# Side-chain changes in a minibinder against a DUF4398 domain protein

A lone histidine sat among leucines, glycines and arginines on the helical face of this target, a DUF4398 domain-containing protein from Candidatus Uhrbacteria. Against that face lay a 78-residue minibinder. All structures and outcomes here came from computational prediction, not from experiments.

Target sequence: MSKLTIALLTMALLGAGCLSKTPTTSNAPTSVQNQMNGIASSQEVLRAHGLLLVEAKTKGVDPYQVDDWRERGQQTSTLIQEGKYDEATREIEALNAEIRAFLDAME

Starting binder: NYIIAEAEANGRKLTAKFEYEPYDEYLDIYILLLANALRVQDPSVKRATVTIVEEEDGEEEEYELTFEFVGNKWKQIN

Here is the predicted structure of the unmutated complex.
């Protein structure tokens, strides 16, 4: 695939300012703000997960291992469909820590 | 590369945007997250237009998909 590379940039969600990781009292109902924060958090950890897979492929990790990590990341789609963003984030974070440990041990 | 999800509800235009890596294999999940964000802002949203912008060899290509929220799930209709 493509010739282009990594961009690590910000998610832009509705009005950009509707999502805050440390919300004070805001103009949006607390429940909406929590859900938007959960969505943003899931996006961030999933992006980090994708970058880890690219790094693994670049370093020559066994394709079978990389595919296993990919499938585990994909399985969080069910949690996301159900609006369980905190659970999805926690699962992806744990997976990312596992991948990072594996990659660090290679060097 | 980035994705823009848009919807119109109650005379308002709602948008959400996400940037992703060219080799990312989770495009469907990013779309789901953005479409869900529209409904979090306004639960009456039942249709979303998703524009995917990809860059290849210095050229930008745009693709537009339409999704409907049916039975508590987003489904592509084109």
């Amino acid at each position: 695939m493509s010739k282009l590379t990594i961009a690590l940039l910000t998610m832009a969600l509705l009005g950009a300012g509707c999502l805050s990781k440390t919300p004070t009292t805001s103009n949006a109902p607390t429940s909406v703000q929590n859900q938007m924060n959960g969505i943003a958090s899931s996006q961030e950890v999933l992006r980090a997960h994708g970058l880890l897979l690219v790094e693994a492929k670049t370093k020559g990790v066994d394709p079978y291992q990389v595919d296993d990590w990919r499938e585990r990341g994909q399985q969080t789609s069910t949690l996301i469909q159900e609006g369980k963003y905190d659970e999805a984030t926690r699962e992806i974070e744990a997976l990312n820590a596992e991948i990072r440990a594996f990659l660090d041990a290679m060097e | 590369n980035y994705i823009i999800a848009e919807a119109e509800a109650n005379g308002r235009k709602l948008t959400a945007k996400f940037e992703y890596e060219p080799y990312d294999e989770y495009l469907d999940i990013y779309i789901l997250l953005l479409a869900n964000a529209l409904r979090v802002q306004d639960p009456s949203v039942k249709r979303a237009t998703v524009t995917i912008v990809e860059e290849e060899d210095g050229e930008e290509e745009e693709y537009e998909l339409t999704f409907e929220f049916v039975g508590n799930k987003w489904k592509q209709i084109n």

The binder's first helix ran along the target from Gln74 to Val32, while the preceding loop lay beside the target's His49 and the second strand passed Arg47. Each variant carried one mutation and was compared with the parent, the best design up to that point.

## Glu21→Gln

Glu21, in the binder's loop, rested against the target's Leu51. Removing its charge left predicted binding about the same. Gln21 made no lasting contact and the binder shifted, bringing its Lys73 against the target's Gln81. The Leu51 contact seemed dispensable.

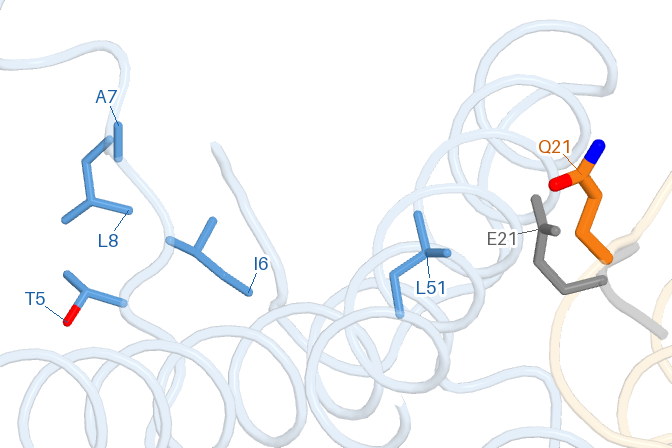
Glu21→Gln near Leu51, with the old side chain gray, the new one orange and target residues blue. Dashes in these pictures mark polar contacts in a single prediction; the text follows the consensus of the predictions, so the two can differ.

## Tyr30→Phe

The binder's Tyr30, in the first helix, packed against the target's Leu46. Without its hydroxyl, the modelled interaction was essentially unchanged. Phe30 kept Leu46 and also reached Gln43, suggesting that the ring sufficed for this packing.

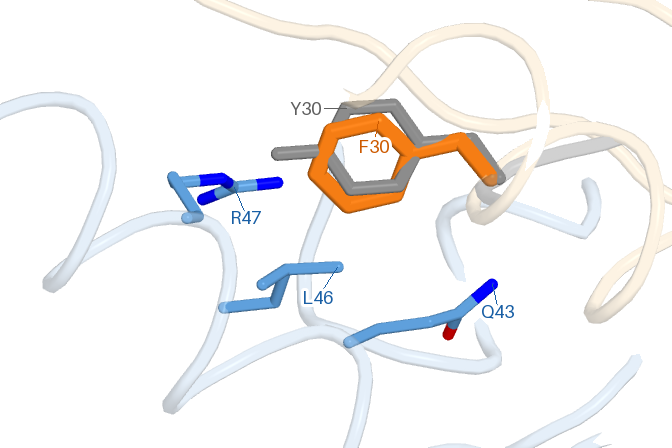
Tyr30→Phe beside the target's Gln43, Leu46 and Arg47.

## Glu19→Asp

Glu19, on the binder's second strand, hydrogen-bonded through its backbone to the target's Arg47. Shortening it brought neither a predicted gain nor a loss. Asp19 only grazed Arg47, so that bond was apparently not essential.

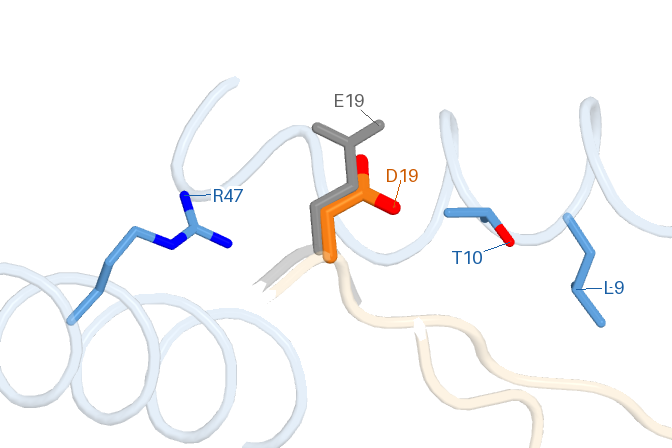
Glu19→Asp with the target's Leu9, Thr10 and Arg47.

## Asn36→Tyr

From the binder's helix, Asn36 made hydrogen bonds to the target's Tyr85 and the backbone of Ile80. Tyrosine was predicted to impair binding severely. It lost both bonds, instead packing on Gln81 and bonding to that residue's backbone. The large ring probably could not fit where the compact amide had bridged two partners.

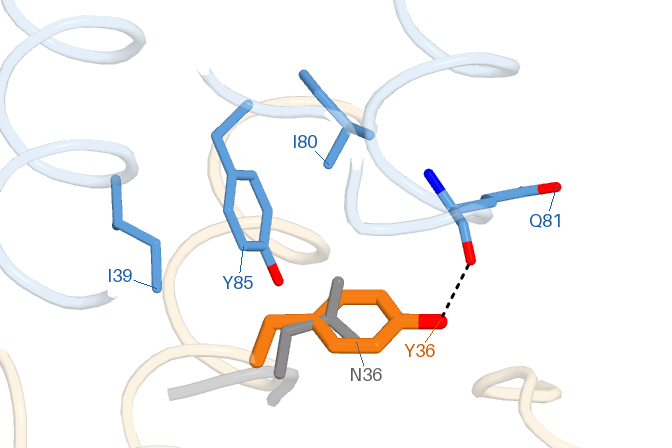
Asn36→Tyr among the target's Ile39, Ile80, Gln81 and Tyr85.

## Pro22→His

Pro22 sat in the binder's loop without a consistent target partner. With histidine there, the complex was predicted to be about as stable as before. His22 touched the target's Val54 in a shifted pose, but this peripheral contact seemed to add little.

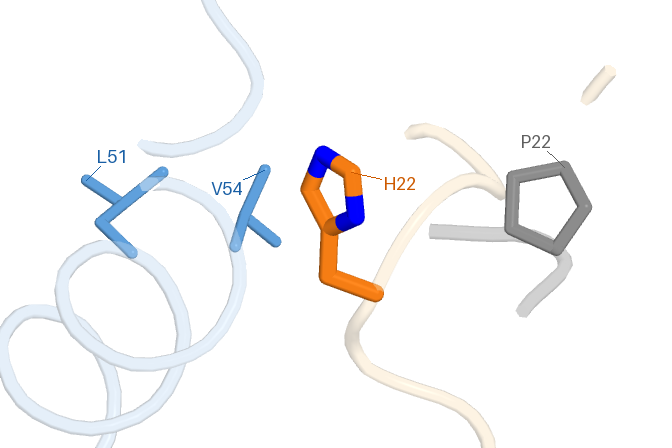
Pro22→His near the target's Leu51 and Val54, with the old binder laid onto the new pose.

## Lys17→Arg

The binder's strand residue Lys17 touched the target's Ala12, and their backbones shared a hydrogen bond. Exchanging one positive side chain for another made little difference to predicted binding. Arg17 held no persistent contact, which suggested that this pairing outside the helical site mattered little.

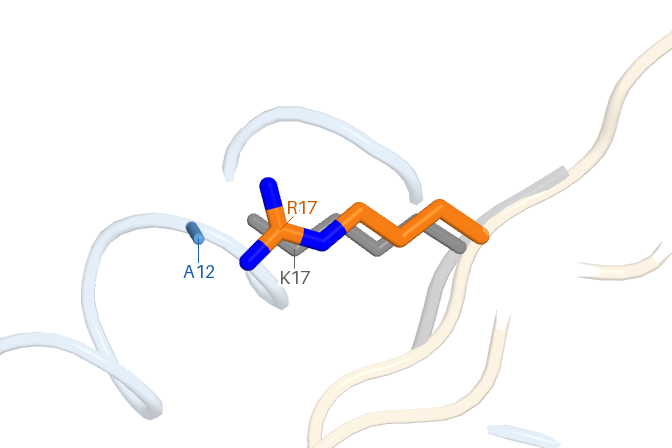
Lys17→Arg beside the target's Ala12.

## Glu19→Tyr

This mutation put an aromatic ring on the binder's Glu19, whose backbone bonded to the target's Arg47. The modelled interaction became much weaker. Tyr19 found no stable partner, and the binder moved, its Lys73 and Trp74 meeting the target's Gln81. Aspartate had given up the Arg47 bond without penalty, so the added bulk or lost charge may have been responsible, though the contacts did not settle this.

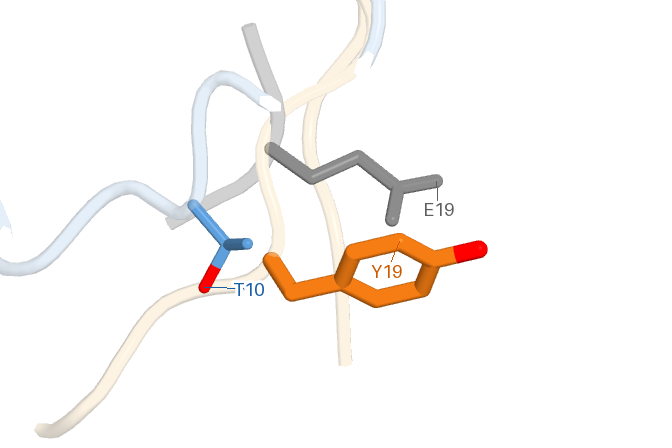
Glu19→Tyr near the target's Thr10, with the old binder laid onto the new pose.

## Tyr26→Ala

The binder's loop residue Tyr26 nestled among the target's Leu46, His49, Leu53, Arg70, Gly73 and Gln74, hydrogen-bonding to His49 and the Arg70 backbone. Cutting it back to alanine was predicted to destabilize the complex. Ala26 merely brushed Gln74. The binder's Glu25 also lost its salt bridge to Lys57, and its Asp28 lost a bond to Gln74. Although new contacts formed elsewhere, they apparently could not make up for the emptied pocket.

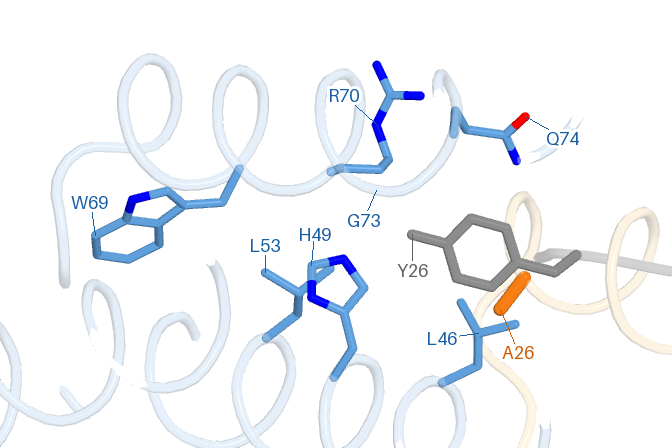
Tyr26→Ala among the target's Leu46, His49, Leu53, Arg70, Gly73 and Gln74.

## Asn36→Leu

Leucine replaced the binder's Asn36, the hydrogen-bond partner of the target's Ile80 backbone and Tyr85. The result was a predicted loss. Leu36 packed against Ile80 but, though similar in size to asparagine, had no polar side-chain atoms. Together with the tyrosine variant, this pointed to a need for well-placed hydrogen bonds.

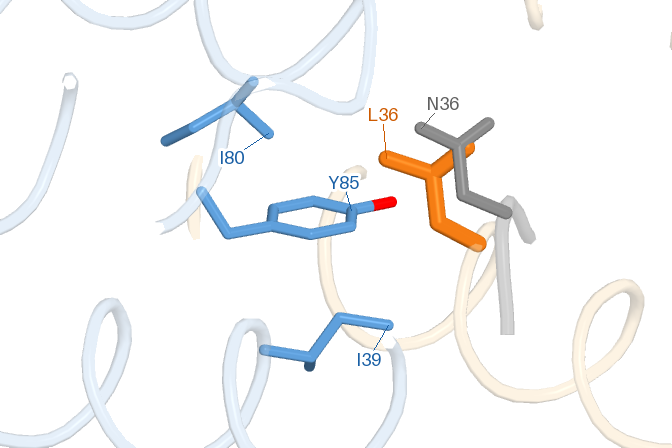
Asn36→Leu beside the target's Ile39, Ile80 and Tyr85.

## Leu32→Arg

On the binder's helix, Leu32 lay against the target's Ile80 and Gln81. Arginine weakened the modelled interaction. It retained only Gln81, and its long, charged side chain was probably a poor neighbor for the nonpolar Ile80.

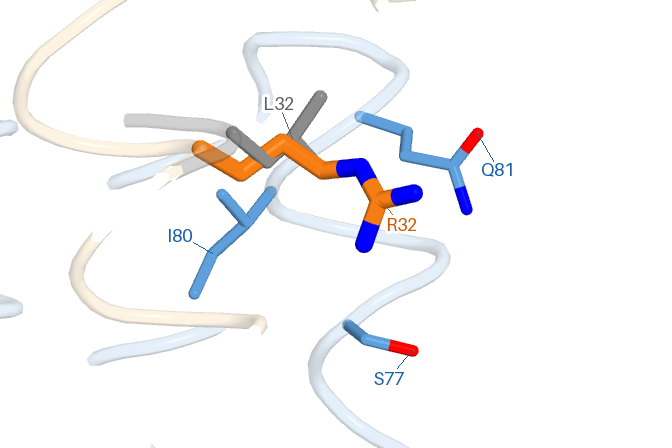
Leu32→Arg near the target's Ser77, Ile80 and Gln81.

## Tyr26→Phe

This variant removed only the hydroxyl from the binder's Tyr26, which filled the pocket and bonded to the target's His49 and Arg70 backbone. The mutation was predicted to improve binding. Phe26 kept all six packing partners while giving up both hydrogen bonds. A buried hydroxyl must shed its water, and those bonds may not have repaid that cost. This variant replaced the starting design as the parent.

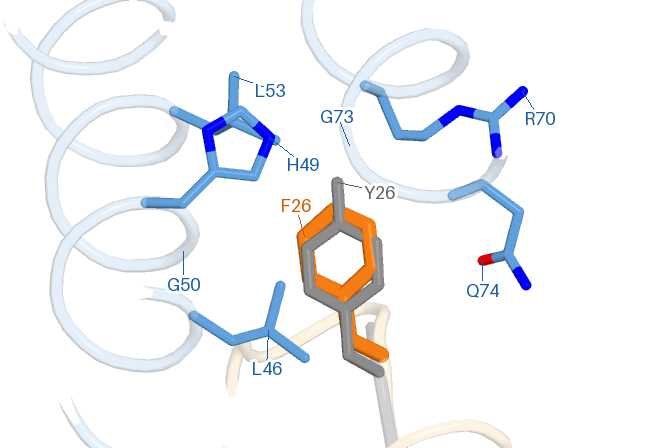
Tyr26→Phe among the target's Leu46, His49, Leu53, Arg70, Gly73 and Gln74.

## Glu19→Asp on the Phe26 parent

In the new parent, the binder's Glu19 still bonded through its backbone to the target's Arg47. Aspartate again left predicted binding roughly level. This time Asp19 lightly touched the target's Leu8, further evidence that the Arg47 bond could be spared.

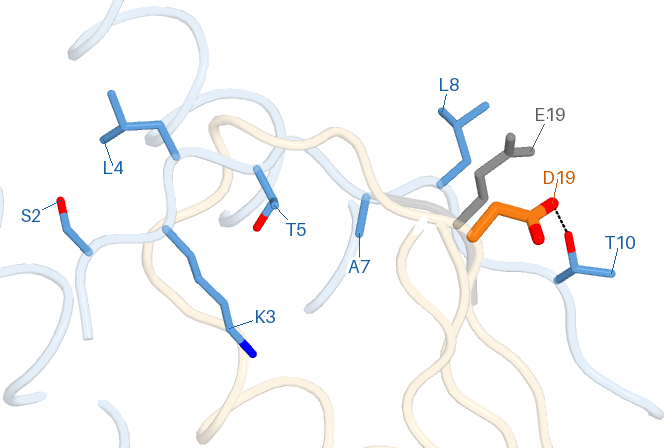
Glu19→Asp near the target's Thr5, Ala7, Leu8 and Thr10.

## Ile29→Leu

Ile29, early in the binder's helix, contacted the target's Leu46, Gln74 and Ser77. Its isomer produced no appreciable change in the modelled interaction. Leu29 kept the same three partners and the pose held, so either branching pattern seemed to fit.

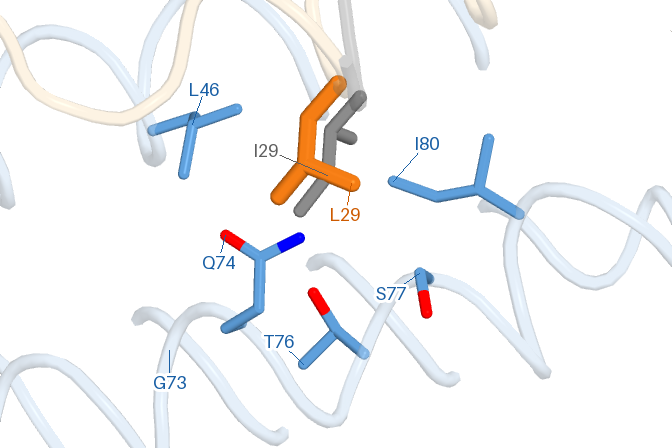
Ile29→Leu beside the target's Leu46, Gln74, Ser77 and Ile80.

## Leu32→Thr

A small polar residue replaced the binder's Leu32, which packed on the target's Ile80 and Gln81. Predicted stability stayed close to the parent's. Like arginine, Thr32 touched only Gln81, but here the binder shifted and its Ile29 took up contact with Ile80. That compensation, along with the absence of a bulky charge, may explain the difference.

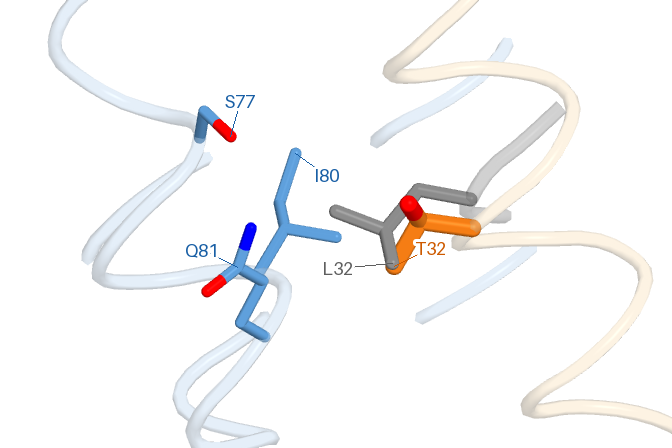
Leu32→Thr near the target's Ser77, Ile80 and Gln81.

## Phe26→Leu

The binder's Phe26 touched six target residues in the His49 pocket. With leucine in its place, the modelled interaction got weaker. Leu26 reached only His49, and the bond between the binder's Asp28 and the target's Gln74 disappeared. Being hydrophobic was apparently not enough, and a broad, flat ring seemed necessary to span the pocket.

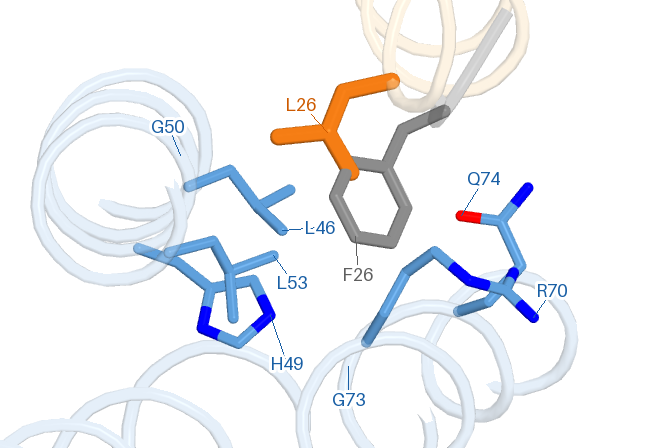
Phe26→Leu among the target's Leu46, His49, Leu53, Arg70, Gly73 and Gln74.

## Leu34→Asn

Leu34, in the binder's helix, made only glancing contact with the target's Gln43. Asparagine was predicted to stabilize the complex. In a shifted pose, Asn34 hydrogen-bonded to Gln43, and pairing two amides probably suited this spot better than an underused hydrophobic side chain. The mutation was kept.

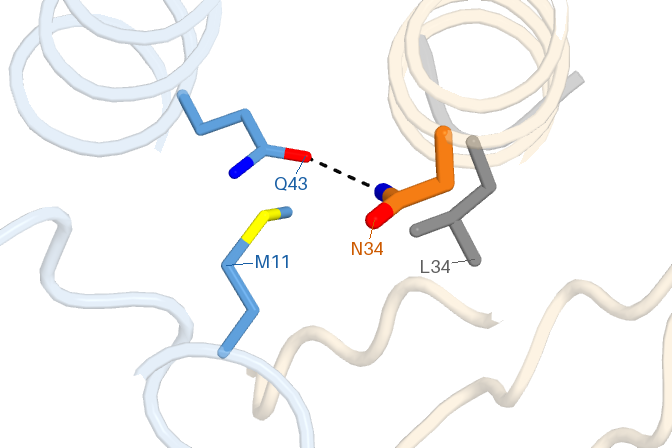
Leu34→Asn with the target's Met11 and Gln43.

## The final design: Tyr26→Phe/Leu34→Asn

The best design overall carried Tyr26→Phe/Leu34→Asn. It was predicted to bind far better than the starting design, and its interface was modelled with confidence.

Final binder: NYIIAEAEANGRKLTAKFEYEPYDEFLDIYILLNANALRVQDPSVKRATVTIVEEEDGEEEEYELTFEFVGNKWKQIN

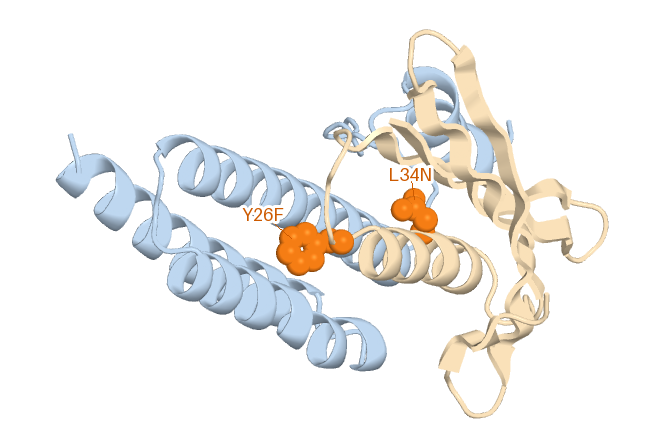
The whole final complex, with the target pale blue, the binder pale orange and the mutated side chains as orange spheres.

## What this target wants from a binder

The predictions favored an aromatic ring at binder position 26, filling the pocket around the target's His49, with phenylalanine ahead of tyrosine. They also favored small amides at two helix positions: Asn36 bridging the target's Ile80 backbone and Tyr85, and Asn34 pairing with its Gln43.

Hydrophobic packing ran along the same helix, where position 29 accepted isoleucine or leucine, position 30 either ring tested, and position 32 leucine or threonine. The binder's Leu33, Ala37 and Val40 extended this packing toward the target's Ile39, Met36 and Val32, while its Glu25 formed salt bridges with Lys57 and Arg70. These four were never mutated, so their importance remained untested. Positions 17, 21 and 22 tolerated the changes tried.

The predictions argued against alanine or leucine at 26, leucine or tyrosine at 36, arginine at 32 and tyrosine at 19. Overall, they favored a plain ring in the pocket and compact polar side chains where the target offered hydrogen-bond partners along the binder's helix.